# Antibody Fv design against Staphylococcus chorismate mutase

The target, chorismate mutase from Staphylococcus: MVTNDKINKYRERINLINLQILELLSSRGELAKKIGEEKRKLGLKVYDPKREEEIISQLLDQNRGPFDDEAIKDIFEEIFKASRDLQKK

The starting Fv, numbered sequentially along each chain: VH: EVQLVQSGAEVKKPGASVKVSCKASGFSSSYYIIHWVRQRPGQGLEWIGWIALASSRTMFDPKFQGKARITVDASISTAYLELSRLRSDDTAVYYCSRKSLLYWGQGTLVTVSS VL: AVVMTQTPLSLPVTLGQPASISCKSSQSLENEFVNINLNWFQQRPGQSPKRLIYLVSNRDSGVPDRFSGSGSGTDFTLKISRVEAEDLGVYYCWQRFQSPITFGQGTKLEIK

Modelled complex:
Amino acid sequence: MVTNDKINKYRERINLINLQILELLSSRGELAKKIGEEKRKLGLKVYDPKREEEIISQLLDQNRGPFDDEAIKDIFEEIFKASRDLQKK
Amino acid sequence: EVQLVQSGAEVKKPGASVKVSCKASGFSSSYYIIHWVRQRPGQGLEWIGWIALASSRTMFDPKFQGKARITVDASISTAYLELSRLRSDDTAVYYCSRKSLLYWGQGTLVTVSS
Amino acid sequence: AVVMTQTPLSLPVTLGQPASISCKSSQSLENEFVNINLNWFQQRPGQSPKRLIYLVSNRDSGVPDRFSGSGSGTDFTLKISRVEAEDLGVYYCWQRFQSPITFGQGTKLEIK
Repeated sequence: MVTNDKINKYRERINLINLQILELLSSRGELAKKIGEEKRKLGLKVYDPKREEEIISQLLDQNRGPFDDEAIKDIFEEIFKASRDLQKK
Repeated sequence: EVQLVQSGAEVKKPGASVKVSCKASGFSSSYYIIHWVRQRPGQGLEWIGWIALASSRTMFDPKFQGKARITVDASISTAYLELSRLRSDDTAVYYCSRKSLLYWGQGTLVTVSS
Repeated sequence: AVVMTQTPLSLPVTLGQPASISCKSSQSLENEFVNINLNWFQQRPGQSPKRLIYLVSNRDSGVPDRFSGSGSGTDFTLKISRVEAEDLGVYYCWQRFQSPITFGQGTKLEIK
């Protein structure tokens, strides 16, 4: 039962981190919506693949692990996809 | 293993141009950023700019805008720093670096003398 | 651009004694979302710079625990609890909170 207590303690900390990640994603989403509004005023496209590649490059330049570069890239590609869908609404 | 190997020392006259190369070995992704930093004799470090290999987009410290050009040849995993209209105060060791200035090339001394 | 100011510029030390270097930024390196991207280099004579501390207080791999970083807002400090001969050289603070990346002027750690 002692190892079970340590696992539960780590899970509680992960739950707190999960809420912080959710809050940051929500804040990022609200900014993406505002950017989408400004793009519509300027006649710009929602999808900007060069911009997304640049963001990934800067994130990977600063990635210290434990997730490897491919994992970070995959995570952010899903964030970008969701953000693009958000801008379509 | 990641290594950054730079081209050899250069001696130039004022008004000339120079192109320093930085070859990255162990290159596994097109998502690298290569930074360029210089160090003038007896002085501190100055960040020049970076290039994102995947997009070829660059960012510069404003004081190097129009003075420095950063390019890449992805087929040989090589980034370049080109400096134009050289002056004597451009004499410095020029470094390439990656992973948020964690990995460094050996440096390239560029000497500009009249 | 964010101006980074180090004090002192020259720090004479006695081996085995502590050393402390101050770094101040011209604007806060904090915002509501992102933690402080304030870092320290060590440059030994004749060598390329070596990253020492990242994100204020985290030591890079292989950095002895006698090195510590602290600070917030605009005020940051690098401490060496007990200076060894291999620690002699120049130390730079630098930020990547916003572009361009900027460095302090450097602090030369040298024997008294």

The structures and effects described here were predicted by a structural model and have not been verified by experiment.

## CDR-H1 and the target helix from E53 to D61

With VH I33L, the first trial, the binder's predicted hold on the target tightened, and this became the best design so far. Leucine lay against the target's S57, Q58 and D61, as isoleucine had. The differences arose elsewhere: VH A54 reached target E53, while VH S55 met K50 and hydrogen-bonded to E53 through its backbone. VH Y31 lost touch with target L60, and VH K99 with N63. Moving the side chain's branch point may have let the neighbouring loop settle closer.

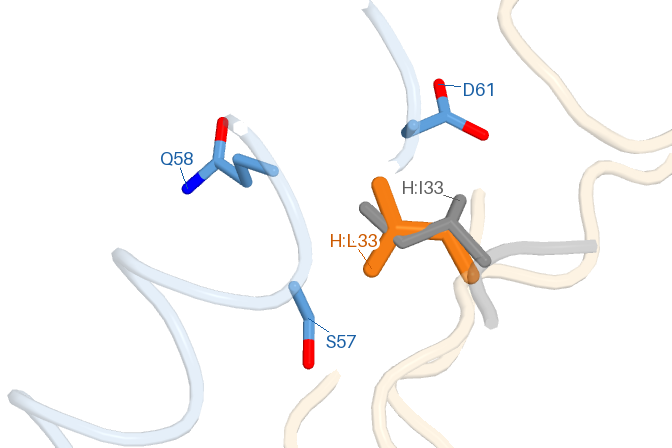
VH I33L beside target S57, Q58 and D61, with the old side chain gray, the new one orange and target residues blue. Here and below, any dashes link polar atoms that lie close in one sampled model; some don't hold up in repeat predictions, and the text doesn't count them.

Binding was evaluated for VH Y31K, which was predicted to hurt it, so tyrosine stayed. The ring had rested on target E53, I56 and K73. Lysine formed a salt bridge with E53 and touched L60 and K73, but left I56, and VH S55 lost its new contacts. The salt bridge apparently could not pay for lost packing and a positive charge beside target K73.

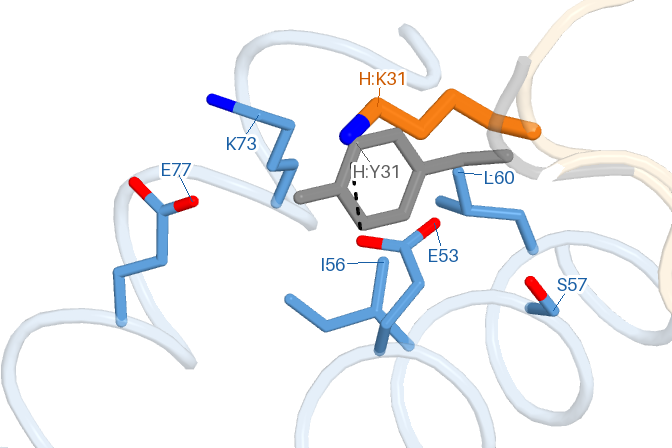
VH Y31K with target E53, I56, S57, L60, K73 and E77.

## CDR-L2

Relative to the best design so far, VL D60G was expected to bind about the same, and it was not kept. Neither residue made lasting contact with the target. VH A54 and VH S55 lost interactions with target E53, with no evident cost.

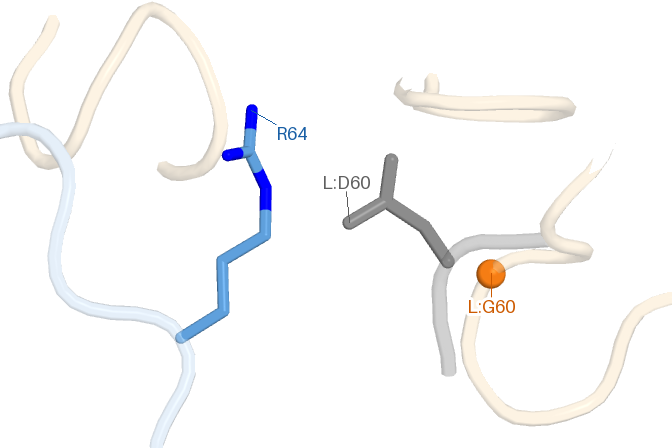
VL D60G with target R64.

## CDR-H1 and CDR-H2 around target E53 and E54

With VH Y31R and VH R57E together, the predicted hold loosened sharply, and both were discarded. The model could not place this variant reliably, so only the old contacts offer clues. VH R57 had formed salt bridges with target D48 and E54, which glutamate would be expected to repel. Arginine at VH 31 also put a positive charge where lysine had fared poorly. Either change could have been responsible.

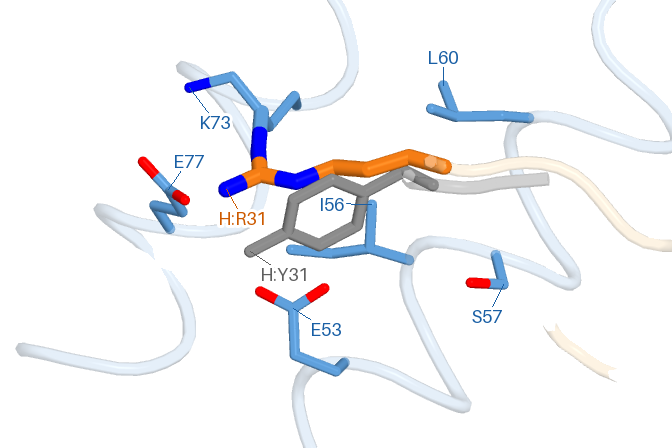
VH Y31R with target E53, I56, S57, L60, K73 and E77.

The next trial evaluated VH Y31I, which neither helped nor hurt predicted binding, and tyrosine again stayed. Isoleucine gave up the ring's contacts with target E53, I56 and K73, but VH Y32 now lay against target S57, L60 and D69. The neighbouring ring seems to have compensated, suggesting that this loop had more than one way to cover the helix.

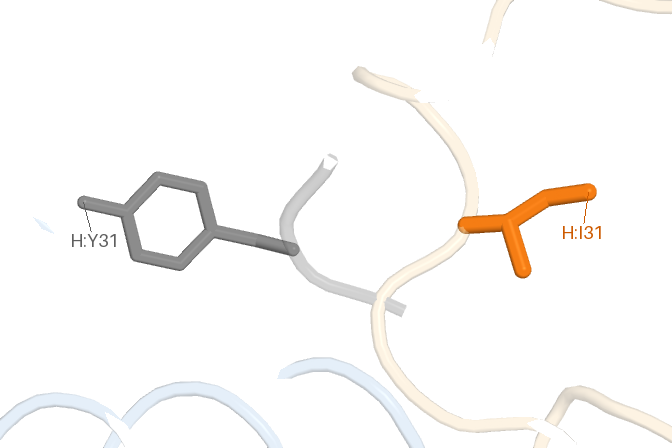
VH Y31I, with the old binder overlaid on the new pose and no target residue near enough to draw.

Compared with the best design so far, VH S55A with VL E32P was predicted to bind better, and both were carried forward. Serine had touched target K50 and hydrogen-bonded to E53, whereas alanine rested on E54. VH Y31 gained a backbone hydrogen bond to target S57, and VH K99 regained one to the backbone of N63. VL 32 had no stable target contact before or after, though proline may have stiffened CDR-L1. Neither change can be credited alone.

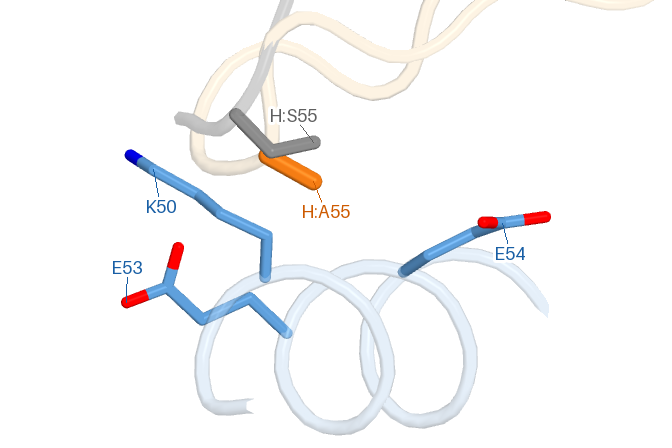
VH S55A with target K50, E53 and E54.

With VH Y32W and VH A54L, the modelled hold tightened, and the pair joined the best design so far. Tryptophan only grazed target S57, like the tyrosine before it. Leucine kept alanine's contact with target E53, though the backbone hydrogen bond to K50 was gone. A larger nonpolar group may have covered more of the glutamate's carbon chain, but the contacts did not clearly explain the gain.

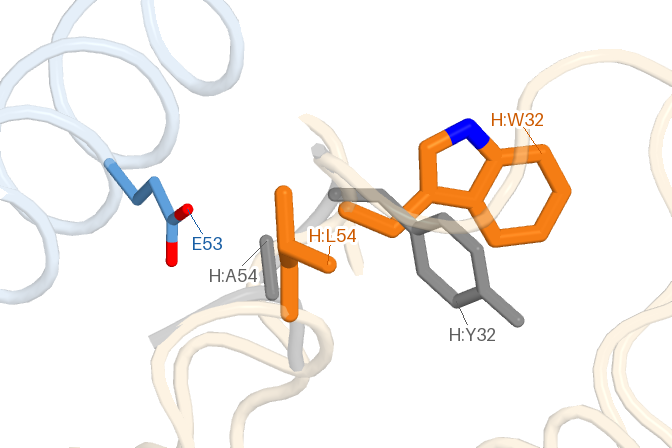
VH A54L and VH Y32W with target E53.

Binding was next evaluated for VH W50Y with VH R57S, which hurt it in the prediction, and neither was kept. VH W50, which had lain across target E54 and Q58, gave way to a tyrosine that hydrogen-bonded to both but packed only on Q58. Serine hydrogen-bonded to E54, without arginine's salt bridges to D48 and E54 or its packing on K50. The new hydrogen bonds were probably a poor exchange for charge pairing and broad contact.

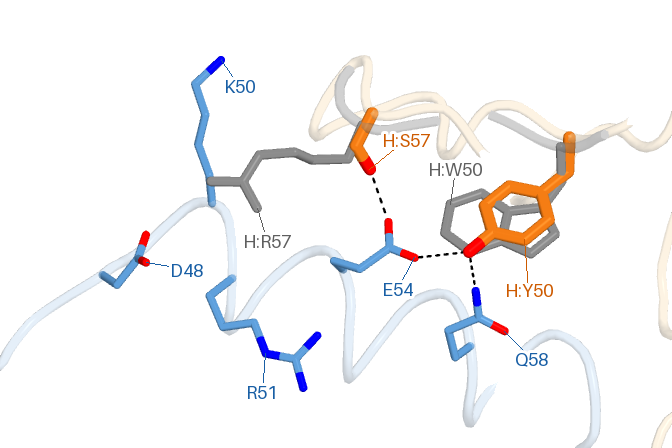
VH R57S and VH W50Y with target D48, K50, R51, E54 and Q58.

## CDR-H3, CDR-L3 and CDR-H2

Relative to the best design so far, VH L54F with VH K99L was predicted to bind far worse and was dropped. No dependable pose emerged. VH K99 had made a salt bridge with target D69 and a hydrogen bond to the backbone of L60, and a leucine side chain can do neither. Phenylalanine may also have been too bulky beside target E53.

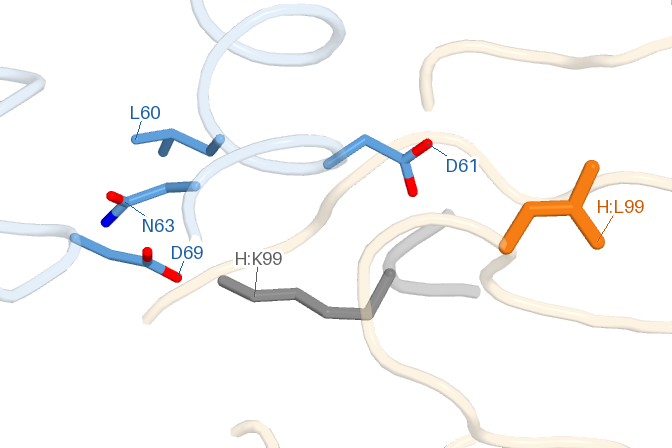
VH K99L, overlaid on the earlier design's pose, with target L60, D61, N63 and D69.

With VH R57K and VL R96G, the computed hold loosened, so both arginines stayed. Lysine still touched target E54 but formed no salt bridge with it or D48, perhaps because it lacks arginine's reach and forked tip. Glycine removed VL R96's salt bridge with target D61 and its packing on Q62, and VL N37 lost its hydrogen bond to Q62. Both sites gave up charge pairing, so the cost could not be assigned to one.

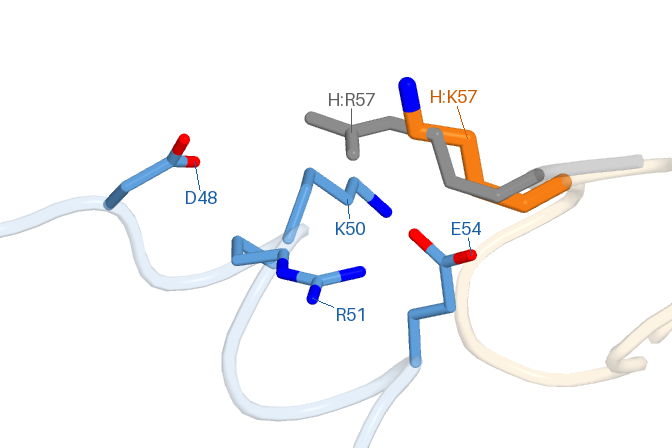
VH R57K with target D48, K50, R51 and E54.

## CDR-H1 and CDR-H2 along target S57 and Q58

Another trial evaluated VH Y31R with VH L33M, which badly hurt predicted binding and was set aside. Methionine preserved leucine's contacts with target S57, Q58 and D61. Arginine found no lasting partner where tyrosine had covered target E53, I56, L60 and K73. VH W50 also left target Q58, and VH L54 left E53. This fitted the earlier results for positive charge at VH 31, although methionine may have contributed.

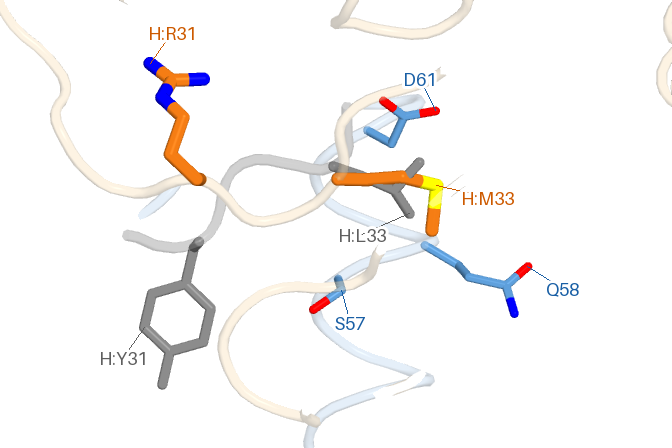
VH Y31R and VH L33M with target S57, Q58 and D61, the old binder overlaid on the new pose.

Against the best design so far, VH W50Q with VH L54N was expected to bind much worse, and neither was retained. Glutamine only brushed target Q58, where tryptophan had covered both E54 and Q58. Asparagine still touched target E53, but VH Y31 lost its backbone hydrogen bond to S57. Even these polar target residues seemed to prefer nonpolar partners against their carbon atoms.

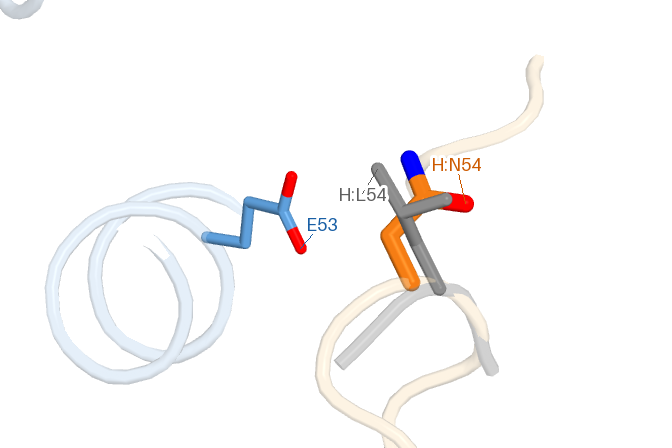
VH L54N with target E53.

## The pocket around target D61

With VH W32T and VH S100R, the predicted hold loosened greatly, and the pair was discarded. Threonine, like tryptophan, hardly reached target S57. Arginine kept serine's backbone hydrogen bonds to target D61, added packing on Q62 and R64, and bonded to the backbone of N63. It also brought its positive charge close to R64. That repulsion, or the loss of the ring at VH 32, may have outweighed the added contacts.

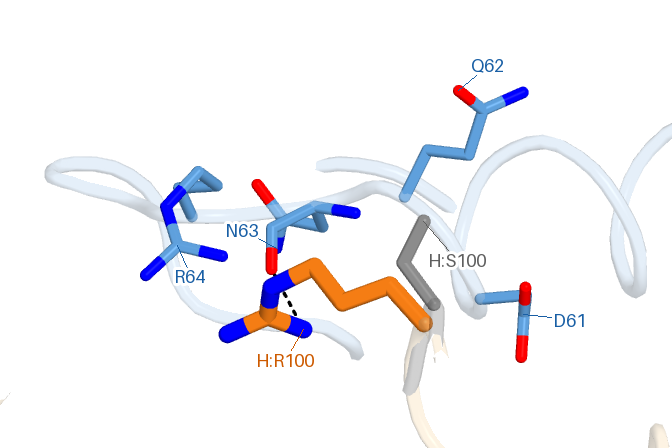
VH S100R with target D61, Q62, N63 and R64.

Binding was evaluated for VH H35N alone, which was predicted to hurt it severely, so histidine stayed. Histidine had hydrogen-bonded to target D61, but the shorter asparagine scarcely reached it, and VH L33 slipped off target S57. An enclosed carboxylate needs well-placed hydrogen-bond donors, which probably explains the size of the loss.

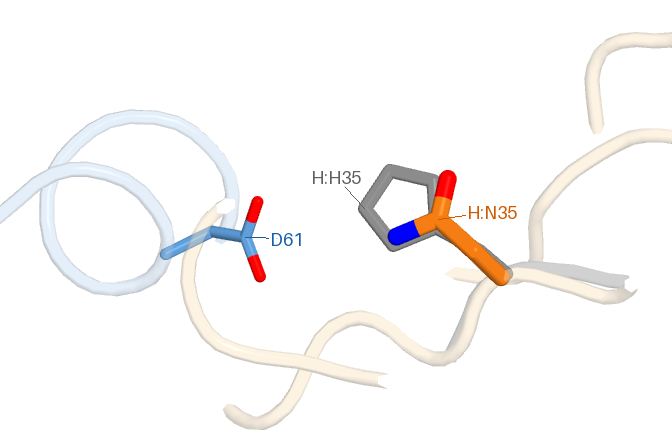
VH H35N with target D61.

Relative to the best design so far, VH R98G was predicted to bind far worse and was not kept. Both residues made only marginal contact with target D61, so direct contacts did not explain the result. Arginine at the base of CDR-H3 often braces the loop, and glycine may have unsettled VH K99 and VH S100 next to it.

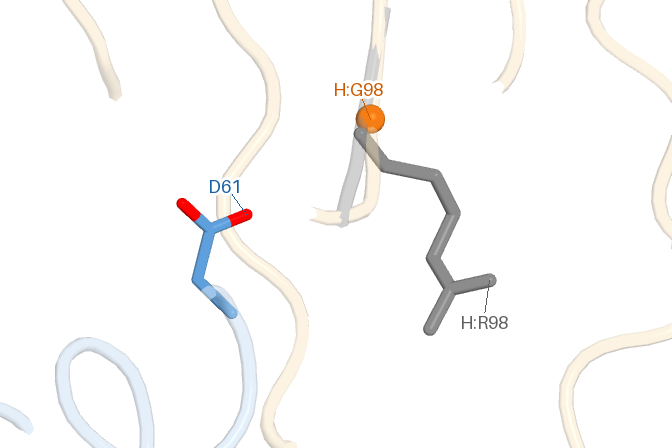
VH R98G with target D61.

## The whole interface

The best design overall carried VH Y32W, VH I33L, VH A54L, VH S55A and VL E32P. It was predicted to bind far better than the start, with moderate confidence in the modelled interface.

Its sequence: VH: EVQLVQSGAEVKKPGASVKVSCKASGFSSSYWLIHWVRQRPGQGLEWIGWIALLASRTMFDPKFQGKARITVDASISTAYLELSRLRSDDTAVYYCSRKSLLYWGQGTLVTVSS VL: AVVMTQTPLSLPVTLGQPASISCKSSQSLENPFVNINLNWFQQRPGQSPKRLIYLVSNRDSGVPDRFSGSGSGTDFTLKISRVEAEDLGVYYCWQRFQSPITFGQGTKLEIK

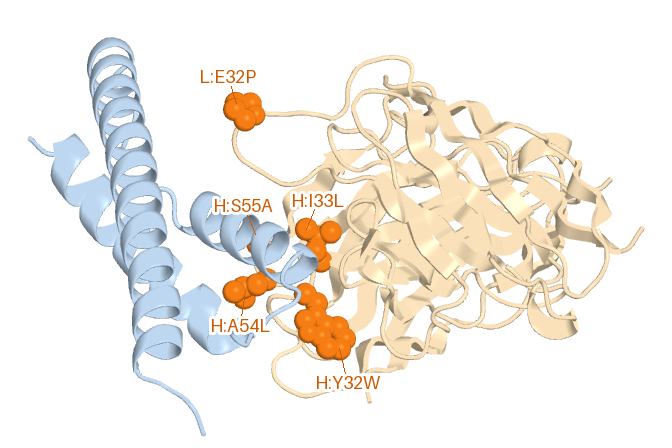
The final complex, with the target pale blue, the binder pale orange and side chains that differ from the start as orange spheres.

The predictions favored surrounding target D61 with polar partners: histidine at VH 35, arginine at VL 96, and the backbone of VH 99 and VH 100. They favored positive side chains facing the target's other acidic residues, with VH R57 reaching D48 and E54, and VH K99 reaching D69. Along the target helix from E53 to D61, they favored aromatic or nonpolar packing from VH Y31, VH L33, VH W50, VH L54 and VH A55, although isoleucine was tolerated at VH 31.

The predictions argued against positive charge near target K73 or added beside R64, against smaller or more polar residues at VH 50, and against removing VH R98. Many of these preferences came from paired changes and remain inferences. The clearest from single changes were to keep VH H35 and VH R98, to prefer leucine to isoleucine at VH 33, and to avoid lysine at VH 31.